# Mutations in a minibinder against Mu-like prophage protein gp16

The starting design is a helical, 65-residue minibinder modelled against a mostly helical surface of Mu-like prophage protein gp16 from Rhodobacterales. None of these binders has been made or tested; all structures and binding effects are computed.

Target sequence: MTISTNQLKLLWTAKTKVRLKDDDFRVALIHLTGCTSTKELDTDGFDVMMGLMEWMGFNPVSAHGPNYGDRPGMASFRQIEFIRTLWHEYTGGKAGEDELNKWLLSKWKLSSLRFLRADKAGKVITALKVMKSRAA

Starting design: SLYERLASMSEKGKRKFIERYAAATGVDEEELLEAAKRFSGSPEKAREFIKHLLELKKRKAEENQ

Co-folded model of the target and the binder:
Amino acid sequence: MTISTNQLKLLWTAKTKVRLKDDDFRVALIHLTGCTSTKELDTDGFDVMMGLMEWMGFNPVSAHGPNYGDRPGMASFRQIEFIRTLWHEYTGGKAGEDELNKWLLSKWKLSSLRFLRADKAGKVITALKVMKSRAA
Amino acid sequence: SLYERLASMSEKGKRKFIERYAAATGVDEEELLEAAKRFSGSPEKAREFIKHLLELKKRKAEENQ
Repeated sequence: MTISTNQLKLLWTAKTKVRLKDDDFRVALIHLTGCTSTKELDTDGFDVMMGLMEWMGFNPVSAHGPNYGDRPGMASFRQIEFIRTLWHEYTGGKAGEDELNKWLLSKWKLSSLRFLRADKAGKVITALKVMKSRAA
Repeated sequence: SLYERLASMSEKGKRKFIERYAAATGVDEEELLEAAKRFSGSPEKAREFIKHLLELKKRKAEENQ
């Protein structure tokens, strides 16, 4: 069974975040999984490719397994990565995950994004958009 | 490049990747660790490592069929 659209988007986001060139990504894909396209990946191939992304520095907050990033009741992978993007933009790249976690704990009583529930994710995103706009 | 980055990355990261690869593919972890030792130290060796992993995966798949 091929991977979900969310898993595919996570893999592409990871590739972008670790700044891996398309040619290098394609070489890794073929040699690690035997697939010529990410659309062909099964869950095992996806797990291997995500393992490579983590080796290269990608730090996913999403759950493990076949539905990587699919956690019922929790913020989606896309919401989590958008929050990280807004934080990066707000801080000008000067503050990392540790500082984000301090902000989350202080303002939202969360030790990290992995505990962010879906019903709060929109509120966190809105807060960061306001903070970013005021800092501009 | 990919291989330059893999050649310079930590052994802890490489070991975690190997554990995940073994779990995902069923390839014996000791075979993977041995391949990692043989194919380390340079970008060229990193490329050979990655190619070798596919060969091990294919061999394991044929063994299970």

On the binder's first helix, Leu2 and Arg5 reach target Met56 and its surroundings. Binder residues Leu6, Met9, Lys14, Phe17 and Phe49 gather around target Trp55. The second helix also sets Tyr21 against target Val48 and pairs Arg20 with target Glu54, while the fourth covers target His31 and Leu32. Below, residues belong to the binder unless identified as the target's.

## Valine in place of Tyr3, phenylalanine in place of Tyr21, methionine in place of Ile50

Computed against the starting design, these three mutations are negative for binding. The original side chains meet target Val27, Val48 and the His31–Leu32 pair, respectively. The candidate has no reliable pose, so the loss cannot be traced to any one site.

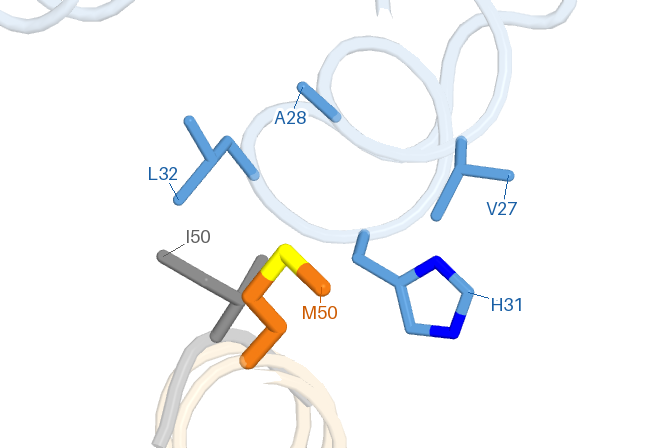
Methionine in place of Ile50, overlaid on the earlier pose near target His31 and Leu32, with the old side chain gray, the new orange and target residues blue. In every panel, a dashed line is a polar contact in that particular model; a bond that most other predictions lack is treated as absent in the text.

## Phenylalanine in place of Arg5, tryptophan in place of Leu6, leucine in place of Lys51

Where these mutations are made, predicted affinity falls and the pose becomes uncertain. Phenylalanine cannot reproduce Arg5's hydrogen bonds to the backbone of target Val18 and Arg19, and tryptophan may crowd target Trp55. Lys51, which rests on target His31, changes too, so the cause is unresolved.

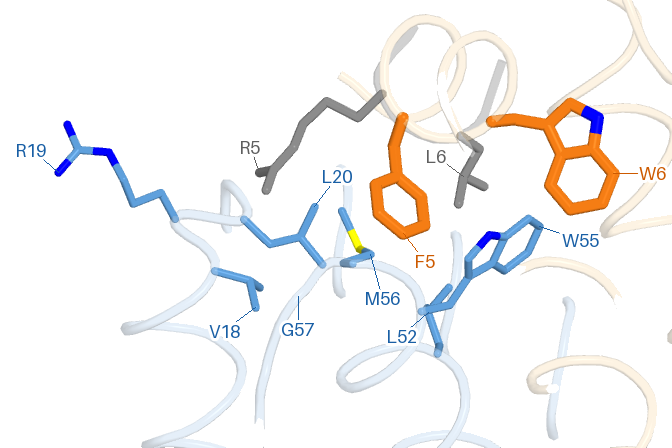
Phenylalanine and tryptophan in place of Arg5 and Leu6, overlaid near target Val18, Arg19 and Trp55.

## Glutamate in place of Met9

Carrying glutamate in place of Met9, the binder is expected to attach less firmly. This loop methionine lies against target Trp55 and Met56. No dependable pose emerges, but a negative charge plausibly suits that nonpolar patch poorly.

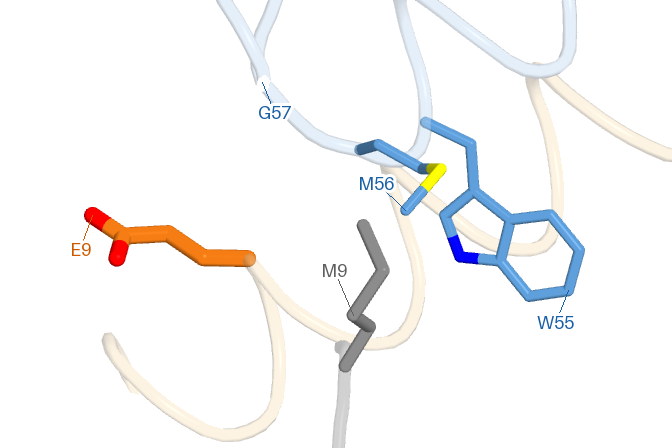
Glutamate in place of Met9, overlaid beside target Trp55 and Met56.

## Valine in place of Leu6, glutamine in place of Arg20, phenylalanine in place of Leu54

Together, these mutations lower predicted affinity and leave the binder's placement unclear. Neutral glutamine cannot keep Arg20's salt bridge to target Glu54. Reshaping the side chains that meet target Trp55 and His31 may also contribute.

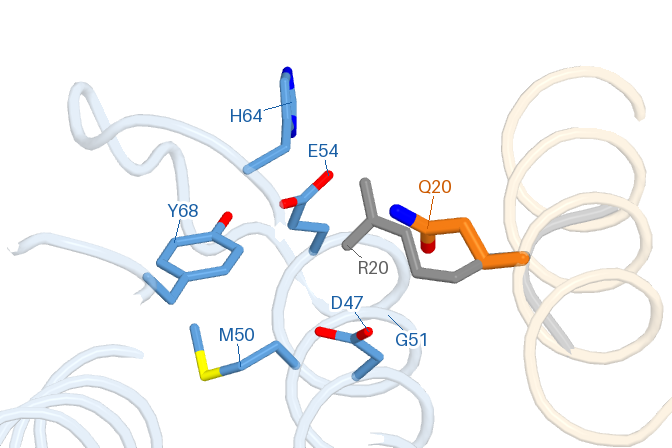
Glutamine in place of Arg20, overlaid near target Asp47 and Glu54.

## Glycine in place of Met9, arginine in place of Lys16

With this pair, modelled binding rises, and the candidate becomes the running best. Lys16 has no steady partner, whereas Arg16 forms a salt bridge from the second helix to target Glu54. Gly9 only grazes target Trp55, but Leu6 gains a backbone hydrogen bond with that residue. Arg5 adds contacts with target Val18 and Met56, while Lys51 leaves target His31. The gains may outweigh the lost packing, although neither mutation is isolated.

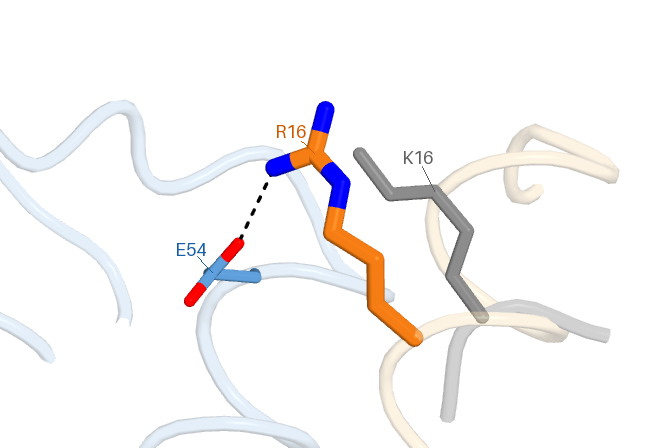
Arginine in place of Lys16, with target Glu54.

## Tyrosine in place of Leu6

Computed against the running best, tyrosine in place of Leu6 is unfavorable for binding. Leucine nestles among target Leu52, Trp55 and Met56. The new pose is uncertain, but a larger, hydroxyl-bearing ring probably fits there poorly.

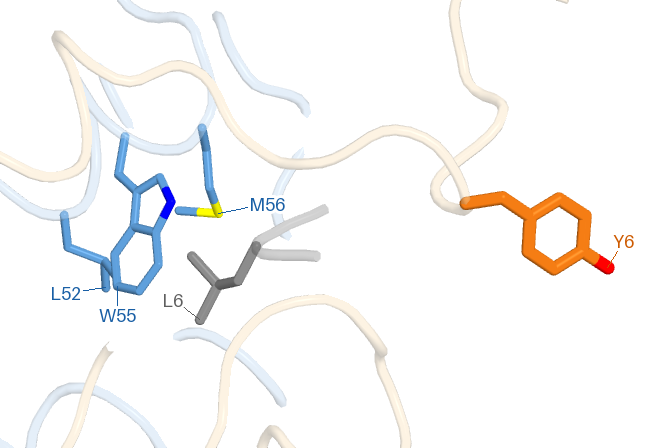
Tyrosine in place of Leu6, overlaid among target Leu52, Trp55 and Met56.

## Lysine in place of Gly13, arginine in place of Lys14, glutamine in place of Phe17

Where these second-helix mutations are made, predicted affinity drops sharply, with no reliable pose. All three original residues border target Trp55, and Phe17 also covers target Leu32, Gly51 and Leu52. Trading its ring for a polar amide is one likely cost, and added bulk at position 13 may be another.

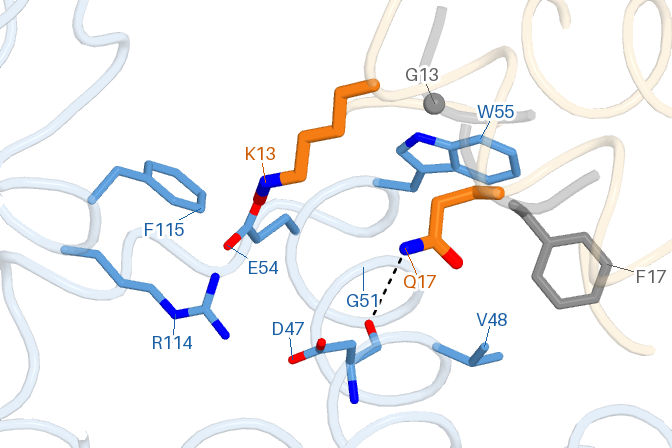
Glutamine and lysine in place of Phe17 and Gly13, near target Gly51, Glu54 and Trp55.

## Serine in place of Leu6

Carrying serine in place of Leu6, the binder is predicted to hold less firmly. It adopts a different pose, with Ser6 against target Asn59 instead of target Leu52, Trp55 and Met56. Serine seems too small and polar for that patch, and the tyrosine result suggests that bulk alone is no remedy.

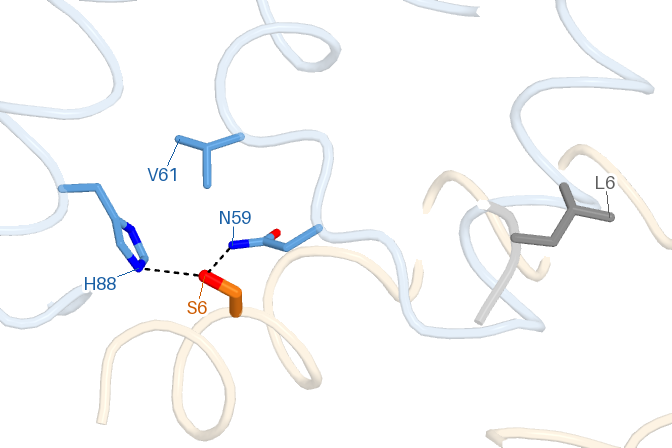
Serine in place of Leu6 near target Asn59, with the old binder superposed on the new pose.

## Isoleucine in place of Tyr21

Isoleucine in place of Tyr21 greatly lowers predicted affinity. The tyrosine spans target Leu32 and Val48 in the running best. The candidate cannot be placed with confidence, but a short, branched side chain may lack the ring's reach and flat face.

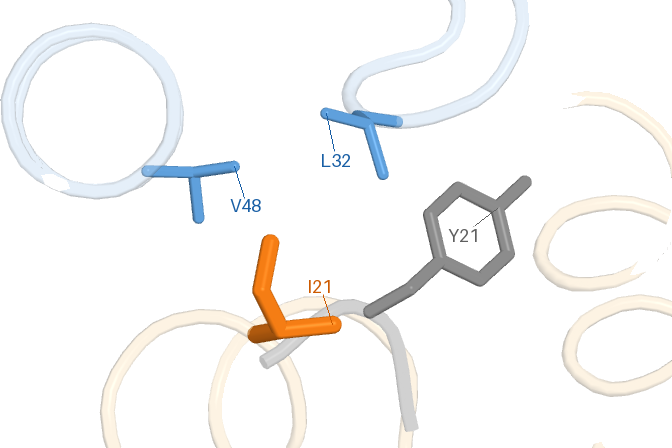
Isoleucine in place of Tyr21, with target Leu32 and Val48.

## Tyrosine in place of Ser1, arginine in place of Tyr21

With these two mutations, modelled binding drops steeply and no clear pose remains. Ser1 only brushes target Asp24, so a charge beside the nonpolar target Leu32 and Val48 seems the likelier problem, though the effects are not separated.

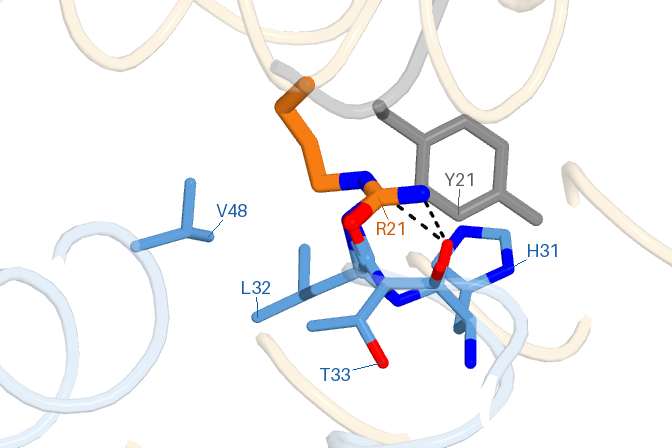
Arginine in place of Tyr21, near target Leu32 and Val48.

## Histidine in place of Leu2, isoleucine in place of Phe17

Computed against the running best, this pair is strongly negative for binding, and the pose is unresolved. Leu2 rests on target Leu20 and Asp24, while Phe17 reaches from target Leu32 to Trp55. A more polar histidine and a smaller isoleucine could each weaken that packing.

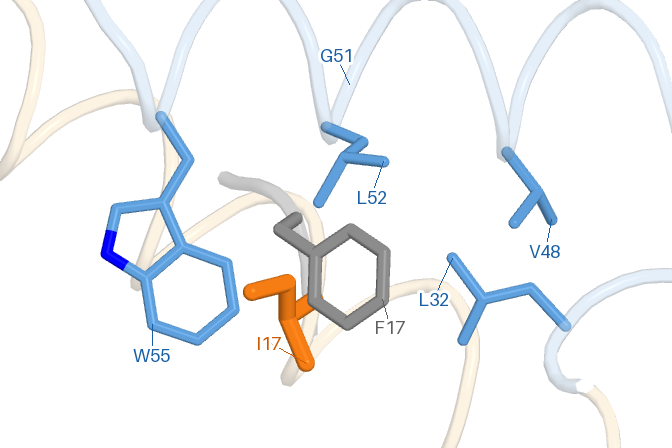
Isoleucine in place of Phe17, overlaid near target Leu32, Gly51, Leu52 and Trp55.

## Asparagine in place of Lys14, valine in place of Phe17

Where both mutations are made, predicted affinity declines. Lys14 and Phe17 each lie against target Trp55. Their shorter replacements may leave its ring less covered, although there is no trustworthy pose to confirm this.

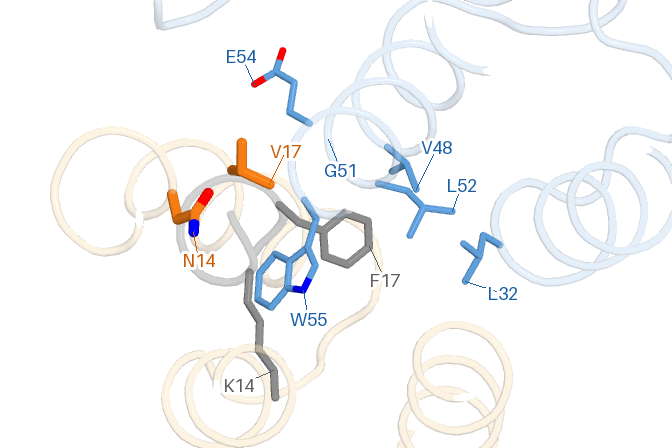
Valine and asparagine in place of Phe17 and Lys14, near target Leu52 and Trp55.

## Phenylalanine in place of Tyr21

Carrying phenylalanine in place of Tyr21, the binder is expected to attach more firmly, and it becomes the running best. The ring stays on target Val48, though its contact with target Leu32 lapses and Arg5 loses its added contacts. These changes do not explain the gain. Given the isoleucine and arginine results, the site may prefer a wholly nonpolar aromatic ring. The same mutation appears in the unfavorable first candidate, showing how a group's outcome can mislead about one member.

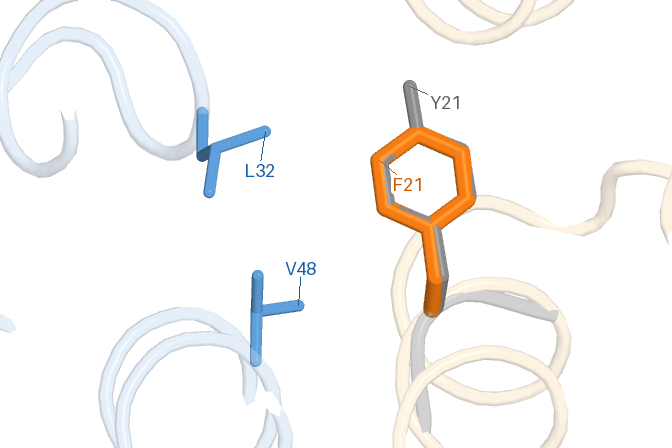
Phenylalanine in place of Tyr21 near target Leu32 and Val48, with the old binder superposed on the new pose.

## Glutamate in place of Lys51

Glutamate in place of Lys51 keeps predicted affinity about the same, and the running best stands. Neither side chain steadily contacts the target from this fourth-helix position, which probably explains why reversing the charge matters little.

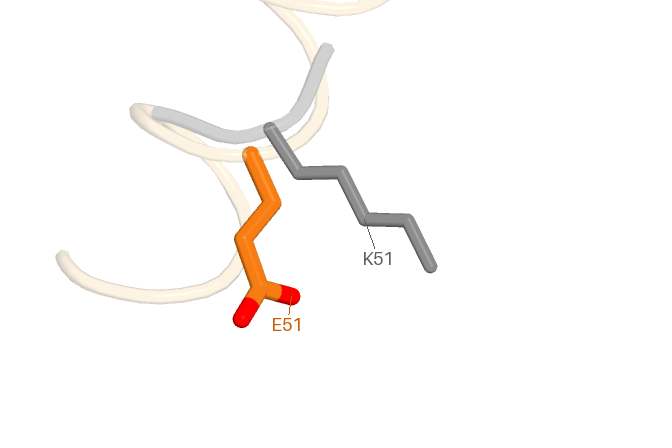
Glutamate in place of Lys51, with no target residue close enough to draw.

## Lysine in place of Arg5, glycine in place of Ser10, phenylalanine in place of Leu54

With these three mutations, modelled binding drops. Lys5 keeps the hydrogen bond to the backbone of target Val18 and meets target Leu20, but loses the bond to target Arg19. Phe54 retains target His31 and gives up target Leu32, which Phe21 now touches. Position 10 skims target Trp55 either way. Either lost contact could contribute.

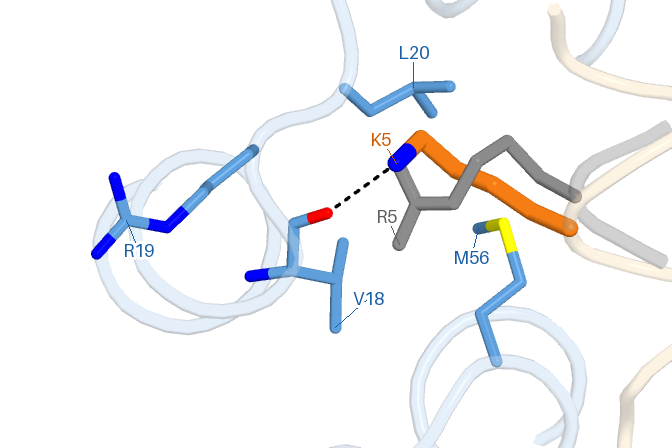
Lysine in place of Arg5, with target Val18, Arg19, Leu20 and Met56.

## Alanine in place of Gly13, arginine in place of Glu19, arginine in place of Lys57

This combination raises predicted affinity and becomes the running best. Ala13 sets a methyl group against target Trp55, which glycine hardly reaches, and may also steady the helix. Lys57 hydrogen-bonds to the backbone of target Leu32, whereas Arg57 rests on that residue and bonds to the backbone of target Ile30 and His31. Position 19 has no steady contact before or after. Elsewhere, Leu2 and Arg5 gain contacts with target Met56, while Arg5 releases target Arg19 and Phe21 leaves target Val48. No single mutation can be credited.

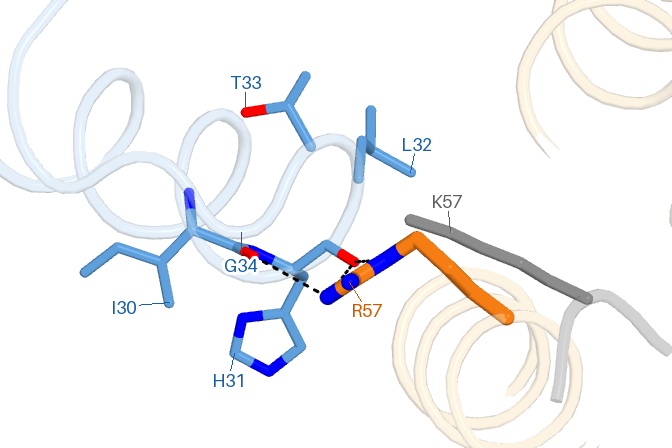
Arginine in place of Lys57, near target Ile30, His31 and Leu32.

## Arginine in place of Ala23

Computed against the running best, arginine in place of Ala23 is positive for binding and is carried forward. Alanine makes no lasting contact, but the long, positively charged arginine reaches from the second helix to target Asp47. The resulting salt bridge probably accounts for the gain.

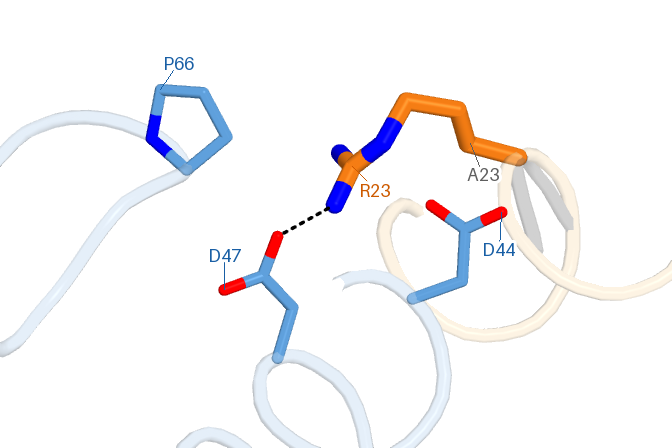
Arginine in place of Ala23, near target Asp44 and Asp47.

## Glycine in place of Phe17

Carrying glycine in place of Phe17, the binder is predicted to attach far less firmly, with no dependable pose. Removing the ring probably leaves a gap over target Leu32, Gly51, Leu52 and Trp55, and glycine may also loosen the helix.

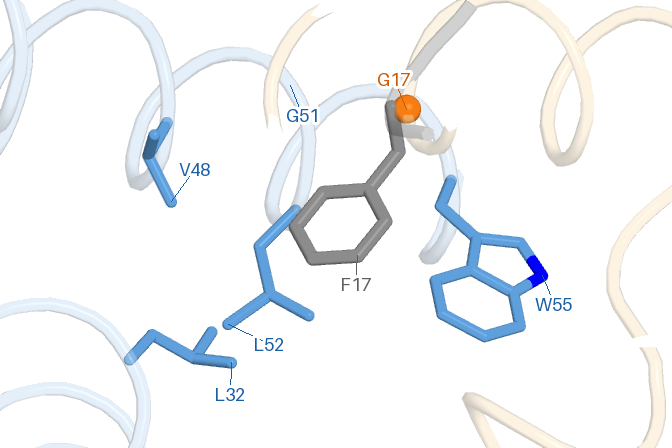
Glycine in place of Phe17, overlaid near target Leu32, Gly51, Leu52 and Trp55.

## The final design and what the predictions favor

The best design overall is the candidate that adds Arg23, and it also carries Gly9, Ala13, Arg16, Arg19, Phe21 and Arg57. Its predicted binding is far better than the starting design's, and its interface is modelled with confidence.

Final design: SLYERLASGSEKAKRRFIRRFARATGVDEEELLEAAKRFSGSPEKAREFIKHLLELRKRKAEENQ

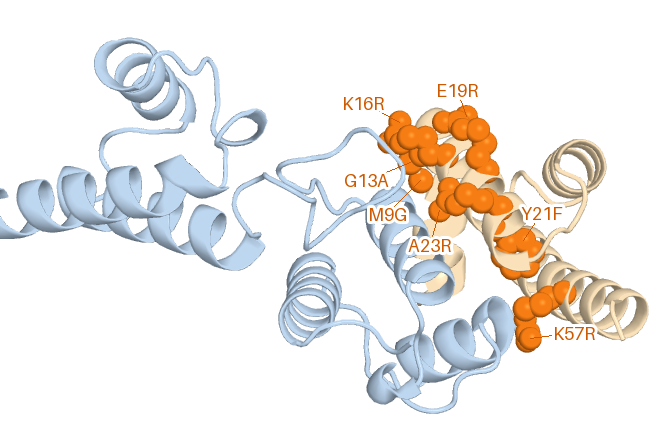
The final complex, with the target pale blue, the binder pale orange and side chains that differ from the start as orange spheres.

The predictions favor a closely fitted nonpolar core over target Leu32, Leu52, Trp55 and Met56. Single mutations support leucine at position 6 and phenylalanine at 17 and 21, while Ala13, Lys14 and Phe49 complete the packing around target Trp55.

Around this core, they favor arginines: at 16, 20 and 23 to pair with target Glu54 and Asp47, and at 5 and 57 to hydrogen-bond to the target backbone. Only Arg23 is assessed alone, so the others are less certain.

The predictions argue against shrinking or removing the rings at 17 and 21, placing a bulky aromatic or small polar residue at 6, and introducing a negative charge at 9.